# Minibinder mutations against a Chloroflexota spore germination Ig-like domain protein

The target was a bacterial spore germination immunoglobulin-like domain-containing protein from Chloroflexota.

Target sequence: MEFFFPEDNLVRAVPEETHIQTLNAEAYPDGRRVRVNIDITPFQKRPHIEVTLNDGEGEEVASTSFVEPMSWKLEFTMHIRGEIRNPYTLNAKLYYPDDGPSDEPRSITFEVNPPVETAE

Starting binder: GLKARISVEYFPDGSFDIVVEIEDDNGNVIEYVLEFPAGKKVPLPKYGQTIETKEDAKKFVKWLKTLSAEELLEVAKDVYNYLN

Backbone model:
């Protein structure tokens, strides 16, 4: 997470107009890491972001919380512990607490396919 | 300059990882994953902290975010070595 913002000339959105603009996930070849990128509408007030990762049986395998992040570009890694159960669903929710506005949840589905390893 | 990224990842068993990434001007990234087992008190006496709960982790991360990237790199390395 970057700690500074370009403050010149940037039009920043009020909470009602602050949205997740892009949600991407990319699995690493090791089958244990998922790189997540979230772009958010440049905001006047820092939101909350909750991200969950569910496996193919619908079980949550990890969650990451951001409380009032300073950047509207978030890049981070989530980890899969245990067996791979495809497909994975990444859910992201941007919101403002205390009855503030909430953005529509975003959801993406992807597969985790590390190279096949055999006992040799 | 160095750039720093800190996040906390939570797992269903109650364990959590504090992930610290430090990136240099060439794009090289050093990552420290500070693992905290579920339900165990982990003292960090050098930093006046005892980490057991999600609230303890949030408090520690709040302090880590006050550090420069260079200071954070040294603290993350120190804590990582202490835990391992």
């Amino acid at each position: 997470m970057e700690f500074f913002f370009p403050e010149d000339n940037l039009v920043r959105a009020v909470p009602e107009e602050t949205h997740i603009q892009t949600l991407n996930a990319e699995a690493y070849p090791d089958g244990r890491r998922v790189r997540v990128n979230i772009d958010i509408t440049p905001f006047q007030k820092r939101p909350h972001i909750e991200v969950t990762l569910n496996d193919g049986e619908g079980e949550e395998v990890a969650s990451t919380s951001f409380v009032e992040p300073m950047s509207w570009k978030l890049e981070f890694t989530m980890h899969i512990r245990g067996e791979i159960r495809n497909p994975y669903t990444l859910n992201a929710k941007l919101y403002y607490p205390d009855d503030g506005p909430s953005d529509e949840p975003r959801s993406i589905t992807f597969e985790v396919n590390p190279p096949v390893e055999t006992a040799e | 300059g160095l750039k720093a990224r800190i996040s906390v990842e939570y797992f269903p068993d109650g364990s959590f990882d504090i992930v610290v990434e430090i990136e240099d001007d060439n794009g090289n990234v050093i990552e420290y994953v500070l693992e905290f087992p579920a339900g165990k008190k982990v003292p960090l006496p050098k930093y006046g902290q005892t980490i057991e709960t999600k609230e303890d982790a949030k408090k520690f991360v709040k302090w880590l975010k006050t550090l420069s990237a260079e200071e954070l790199l040294e603290v993350a390395k120190d804590v990582y070595n202490y835990l391992n």

Every structure and binding outcome here is a prediction from a modeled interface, not a measurement.

## Step 1

E9K + F11V + K65R loosened the predicted hold relative to the starting binder, which remained the parent sequence. On binder strand 1, E9 had hydrogen bonded to target H79, and F11 had rested against target A62, H79 and R81. K65, on helix 1, had no stable partner. The variant could not be placed reliably, plausibly because both strand contacts were disturbed.

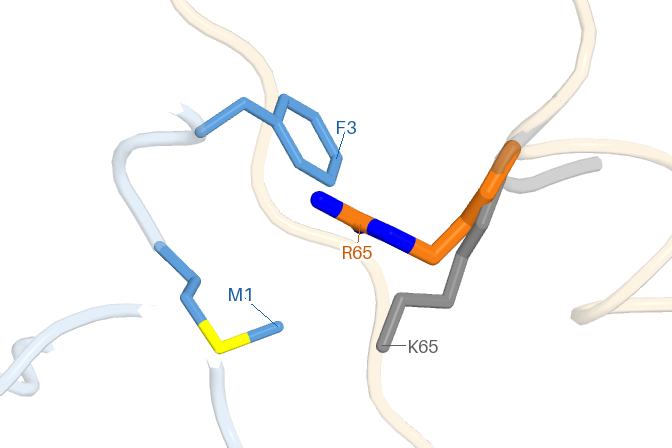
K65R near target M1 and F3, overlaid on the parent pose, with the old side chain gray, the new one orange and target residues blue. Here and below, any dashes link polar atoms that lie close in one sampled model; the text goes by what most predictions agree on, which may be fewer bonds.

## Step 2

F11L + D17K seemed inconsequential for predicted binding and was not kept. Of the phenylalanine's partners, leucine retained only target R81, while K17 on strand 2 replaced a salt bridge to that arginine with a like charge. The binder also sat differently, which may have offset these apparent costs.

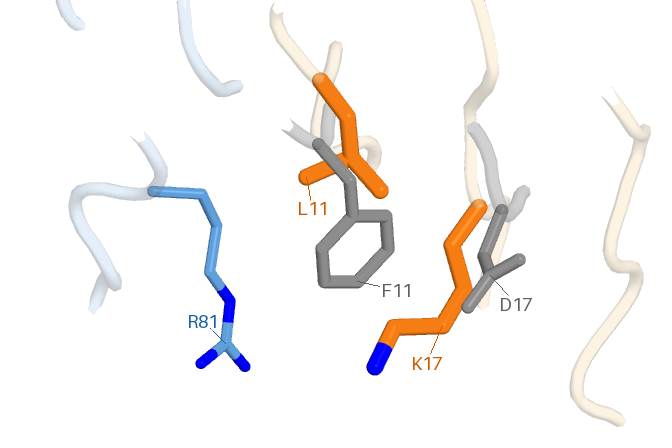
F11L + D17K beside target R81, with the parent laid onto the new pose.

## Step 3

E9G + E21V meant a predicted loss for complex formation. No reliable pose emerged. E21, on strand 2, had no regular partner, so the likelier cause was glycine, which lacks the side chain that had reached target A62, M78 and H79.

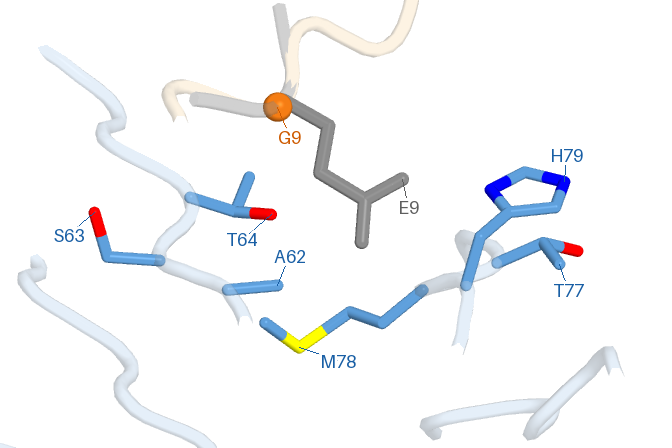
E9G overlaid on the parent pose, near target A62, M78 and H79.

## Step 4

S7D + E9D + E21I left the modeled hold looser, with no dependable placement. Strand 1's S7 had lain against target F66, an unpromising neighbor for a carboxylate. D9 kept its charge but may have been too short to reach target H79.

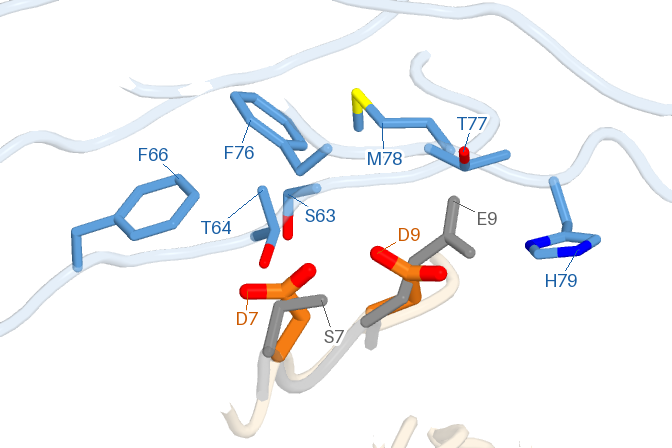
S7D and E9D with target F66, M78 and H79.

## Step 5

Y10N + S15Y appeared neutral for predicted binding and was dropped. On strand 1, N10 kept the backbone hydrogen bond to target S63 and added a further bond to it. On strand 2, Y15 leaned on target R81 where serine had hydrogen bonded. New bonds elsewhere, to target E75 and T77, brought no net benefit.

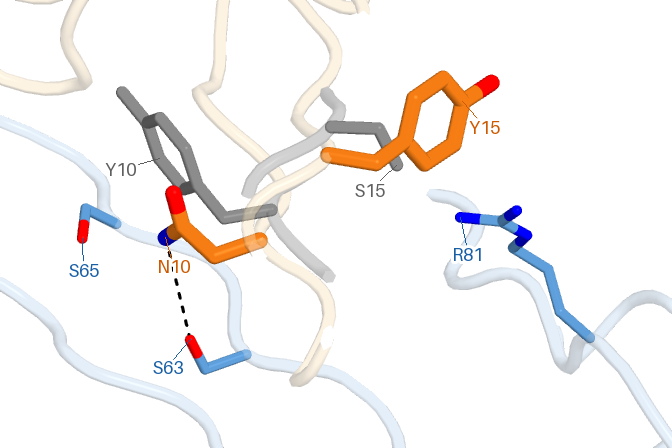
Y10N + S15Y with target S63, S65 and R81.

## Step 6

K3Y + K65N brought a large predicted gain and became the parent sequence. N65 hydrogen bonded to the backbone of target V67, a job that suits a short amide, while Y3 on strand 1 found no consistent partner. That suggested N65 mattered more, though neither mutation was tested alone. Binder D17 lost its salt bridge to target R81.

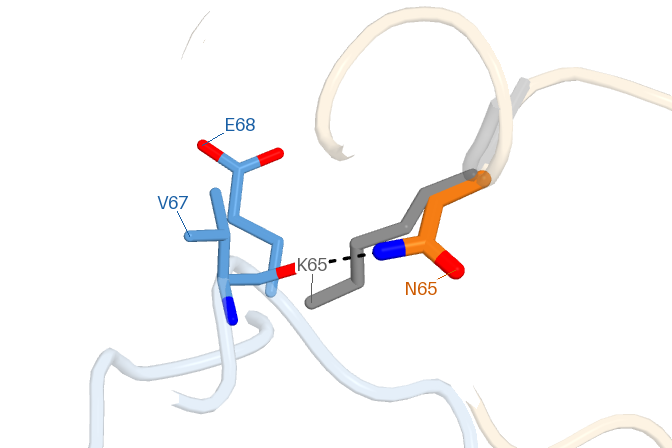
K65N near target V67 and E68, with the parent laid onto the new pose.

## Step 7

E9K + Y10D made the predicted grip far looser. The binder shifted, K9 had none of glutamate's bonds to target H79, and D10 only grazed target R81 instead of pairing with target S63. Strand 1 had apparently lost its alignment.

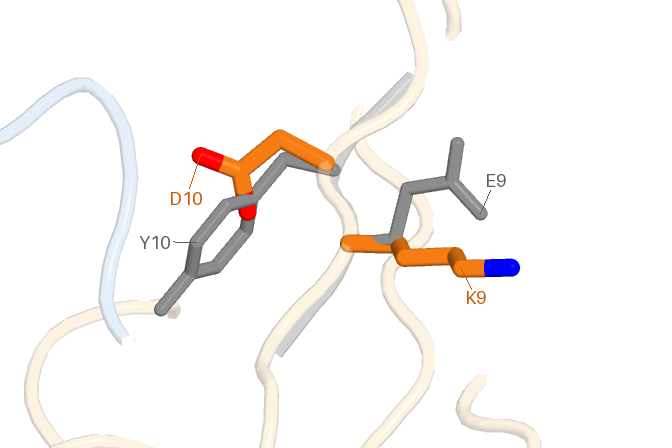
E9K + Y10D, with the parent laid onto the new pose and no target residue close enough to draw.

## Step 8

I6P + Y10Q + E21R looked favorable to predicted binding, and all three were carried forward. R21 formed a salt bridge with target E75, which glutamate had only brushed, so the charge reversal plausibly helped despite nearby target R35. Q10 kept the backbone bond to target S63, and P6 on strand 1, like isoleucine, only skimmed target F66. Binder Y3 and K58 also settled against target F3 and S65, respectively.

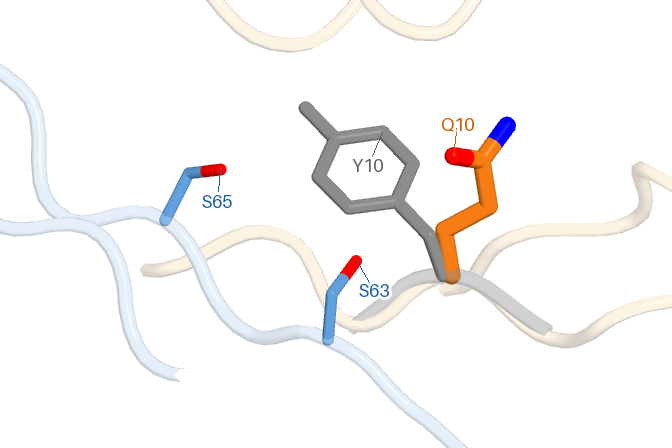
Y10Q beside target S63 and S65.

## Step 9

A4G + E9K came with a large predicted loss, and the binder's position became uncertain. A4 had no lasting target contact, though glycine could have destabilized strand 1. As before, lysine removed the carboxylate that had bonded to target H79.

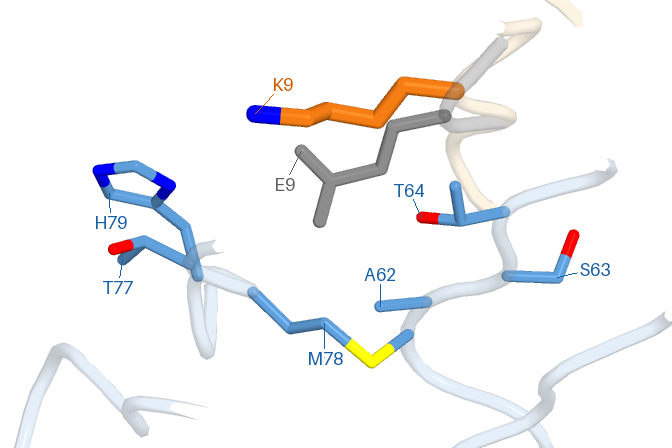
E9K near target T64, M78 and H79.

## Step 10

F11S + S68L left the computed hold far weaker, without a trustworthy pose. Loop residue S68 had scarcely reached target M1. The stronger suspect was serine at 11, too small to replace a ring lying against target A62, H79 and R81.

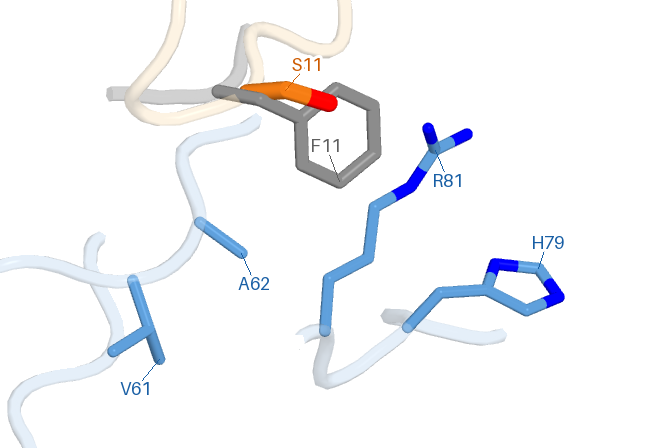
F11S with target V61, A62, H79 and R81.

## Step 11

Y3V + E9K + K58N seemed strongly unfavorable to predicted binding. No convincing complex formed in the model. Besides E9's bonds, the parent had used Y3 against target F3, and K58 on helix 1 against target E50, S65 and V67, so the blame could not be assigned to one mutation.

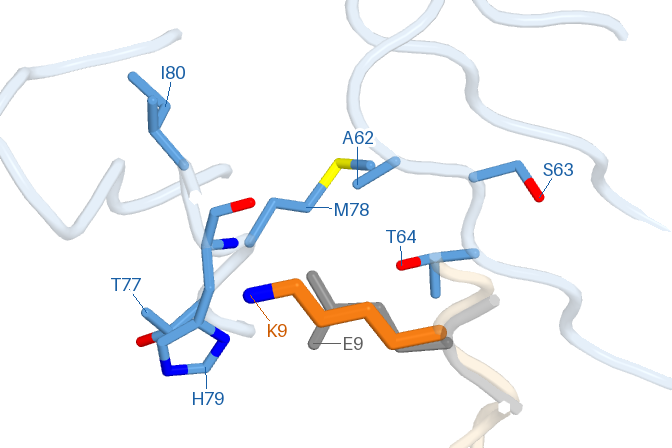
E9K overlaid on the parent pose, near target M78, H79 and I80.

## Step 12

For L2F + S7T, the predicted consequence was a large loss. Loop residue 2 gave up a faint contact with target F3, while T7 touched target T64 as well as F66. These small local changes explained little, but binder Y3 also left target F3, and binder R21 lost its bridge to target E75.

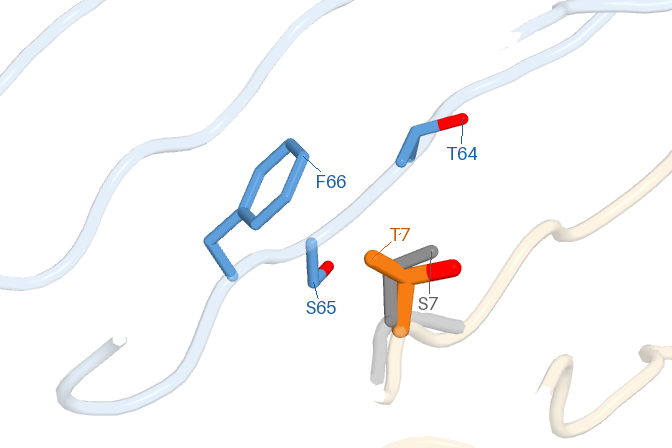
S7T with target T64, S65 and F66.

## Step 13

Q10H + L72I tightened the predicted hold and became the parent sequence. H10 made the same backbone bond to target S63, and position 72 on helix 2 still had no steady partner. The contacts did not explain the gain: some even disappeared, including binder K54's salt bridge to target E50.

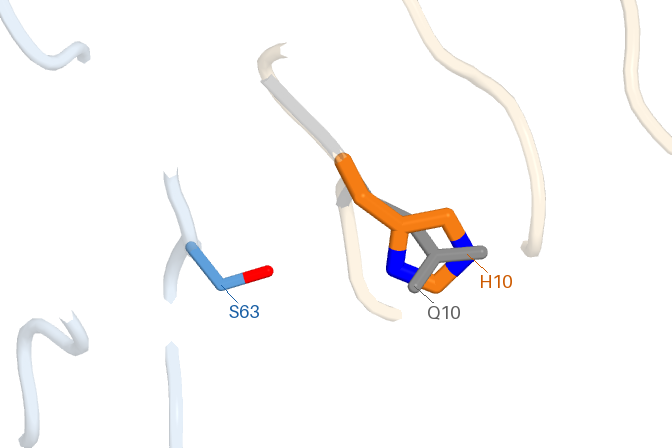
Q10H beside target S63.

## Step 14

S15D + R21H + K58H appeared to make no real difference to predicted binding and was not retained. D15 turned a hydrogen bond with target R81 into a salt bridge, while the histidines gave up bridges to target E75 and E50. H58 stayed against target S65 and V67, and binder K54 picked up E50 again, so the changes may have balanced.

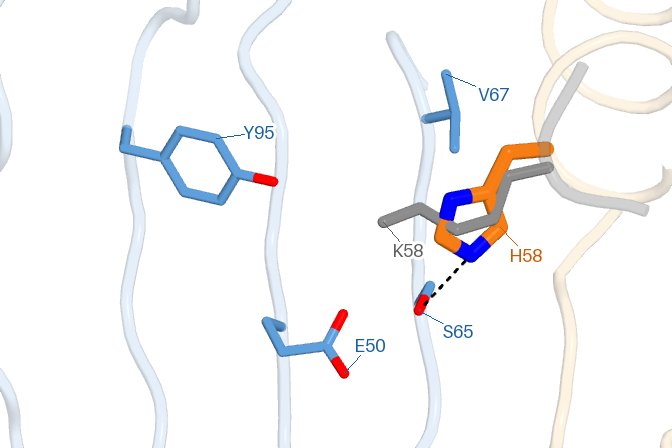
K58H with target E50, S65, V67 and Y95.

## Step 15

H10S + F11L carried a heavy predicted cost for complex formation. S10 preserved the backbone pairing, but L11 no longer reached target A62 or H79, and binder E9 exchanged its H79 bonds for a bridge to target R81. The ring may have helped position E9 in this pose, although F11L had been tolerated in step 2, with another pose and other mutations.

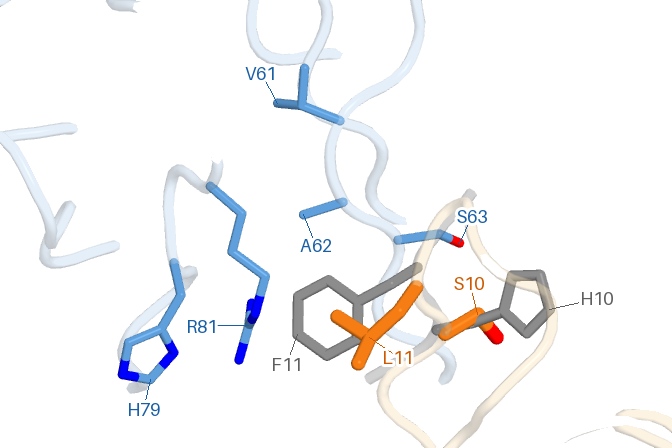
H10S + F11L with target A62, S63, H79 and R81.

## Step 16

E9H + F11Q left the modeled grip much looser. H9 turned toward target T64 and F76, and Q11 engaged only target R81. Neither held target H79, and their new hydrogen bonds evidently did not compensate. Binder S15 and R21 also lost their polar links to the target.

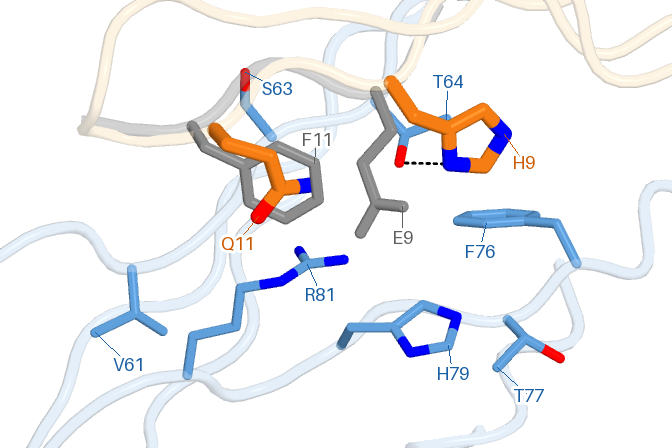
E9H + F11Q with target T64, F76, H79 and R81.

## Step 17

E9R + F11I looked highly unfavorable to predicted binding. The long, positive R9 merely brushed target S63, T64 and H79, and the branched I11 made no persistent contact. Again, letting go of H79 coincided with losing the bonds from binder S15 and R21.

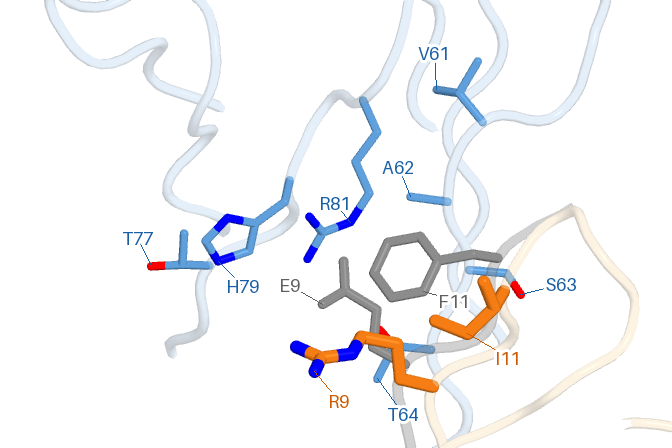
E9R + F11I with target S63, T64, H79 and R81.

## Step 18

Y3N + K58Y resulted in a predicted loss. Position 3 had no stable contact before or after. Y58 stayed against target S65 and V67 and hydrogen bonded to S65, but lacked the charge to bridge to target E50. Unlike in step 14, binder K54 did not take over that bridge, which may explain the difference.

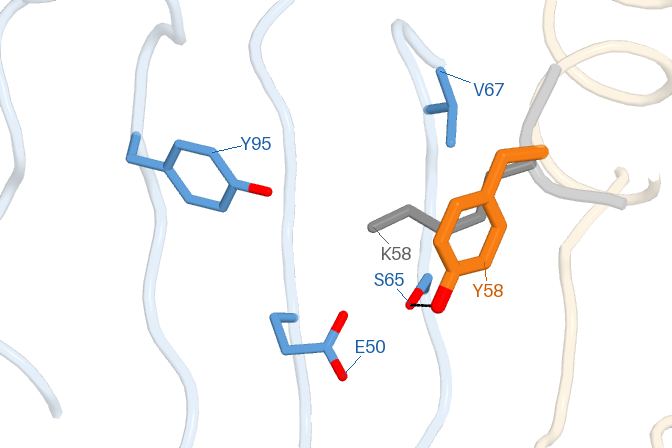
K58Y with target E50, S65, V67 and Y95.

## What the predictions favor

The best design came from step 13, carrying K3Y + I6P + Y10H + E21R + K65N + L72I. Its interface was confidently modeled, and its predicted binding was far better than the start's.

Final binder: GLYARPSVEHFPDGSFDIVVRIEDDNGNVIEYVLEFPAGKKVPLPKYGQTIETKEDAKKFVKWLNTLSAEEILEVAKDVYNYLN

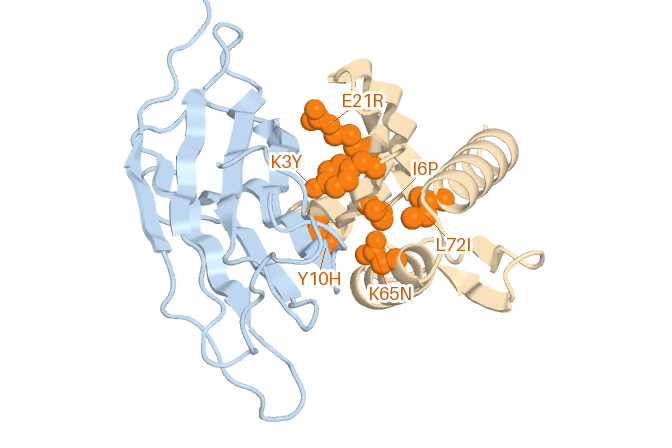
The final complex, with the target pale blue, the binder pale orange and side chains that differ from the start as orange spheres.

The predictions favored a binder strand pairing through the backbones of V8 and H10 with target S65 and S63. Position 10 kept that pairing with several side chains, but its neighbors appeared more demanding: glutamate at 9 to hydrogen bond with target H79, and phenylalanine at 11 to cover target A62, H79 and R81.

Around that core, the preferred design put a small serine at 7 against target F66, a polar residue at 15 by target R81, and arginine at 21 opposite target E75. On helix 1, K58 and K62 bridged to target E50 and E68 and joined binder V61 around target V67, while asparagine at 65 bonded to that valine's backbone.

The main thing to avoid was replacing E9, since every variant that did so had weaker predicted binding, though always alongside other mutations. Losing the ring at 11 was usually unfavorable too, and enlarging residue 7 or leaving target E50 without a positive partner looked risky.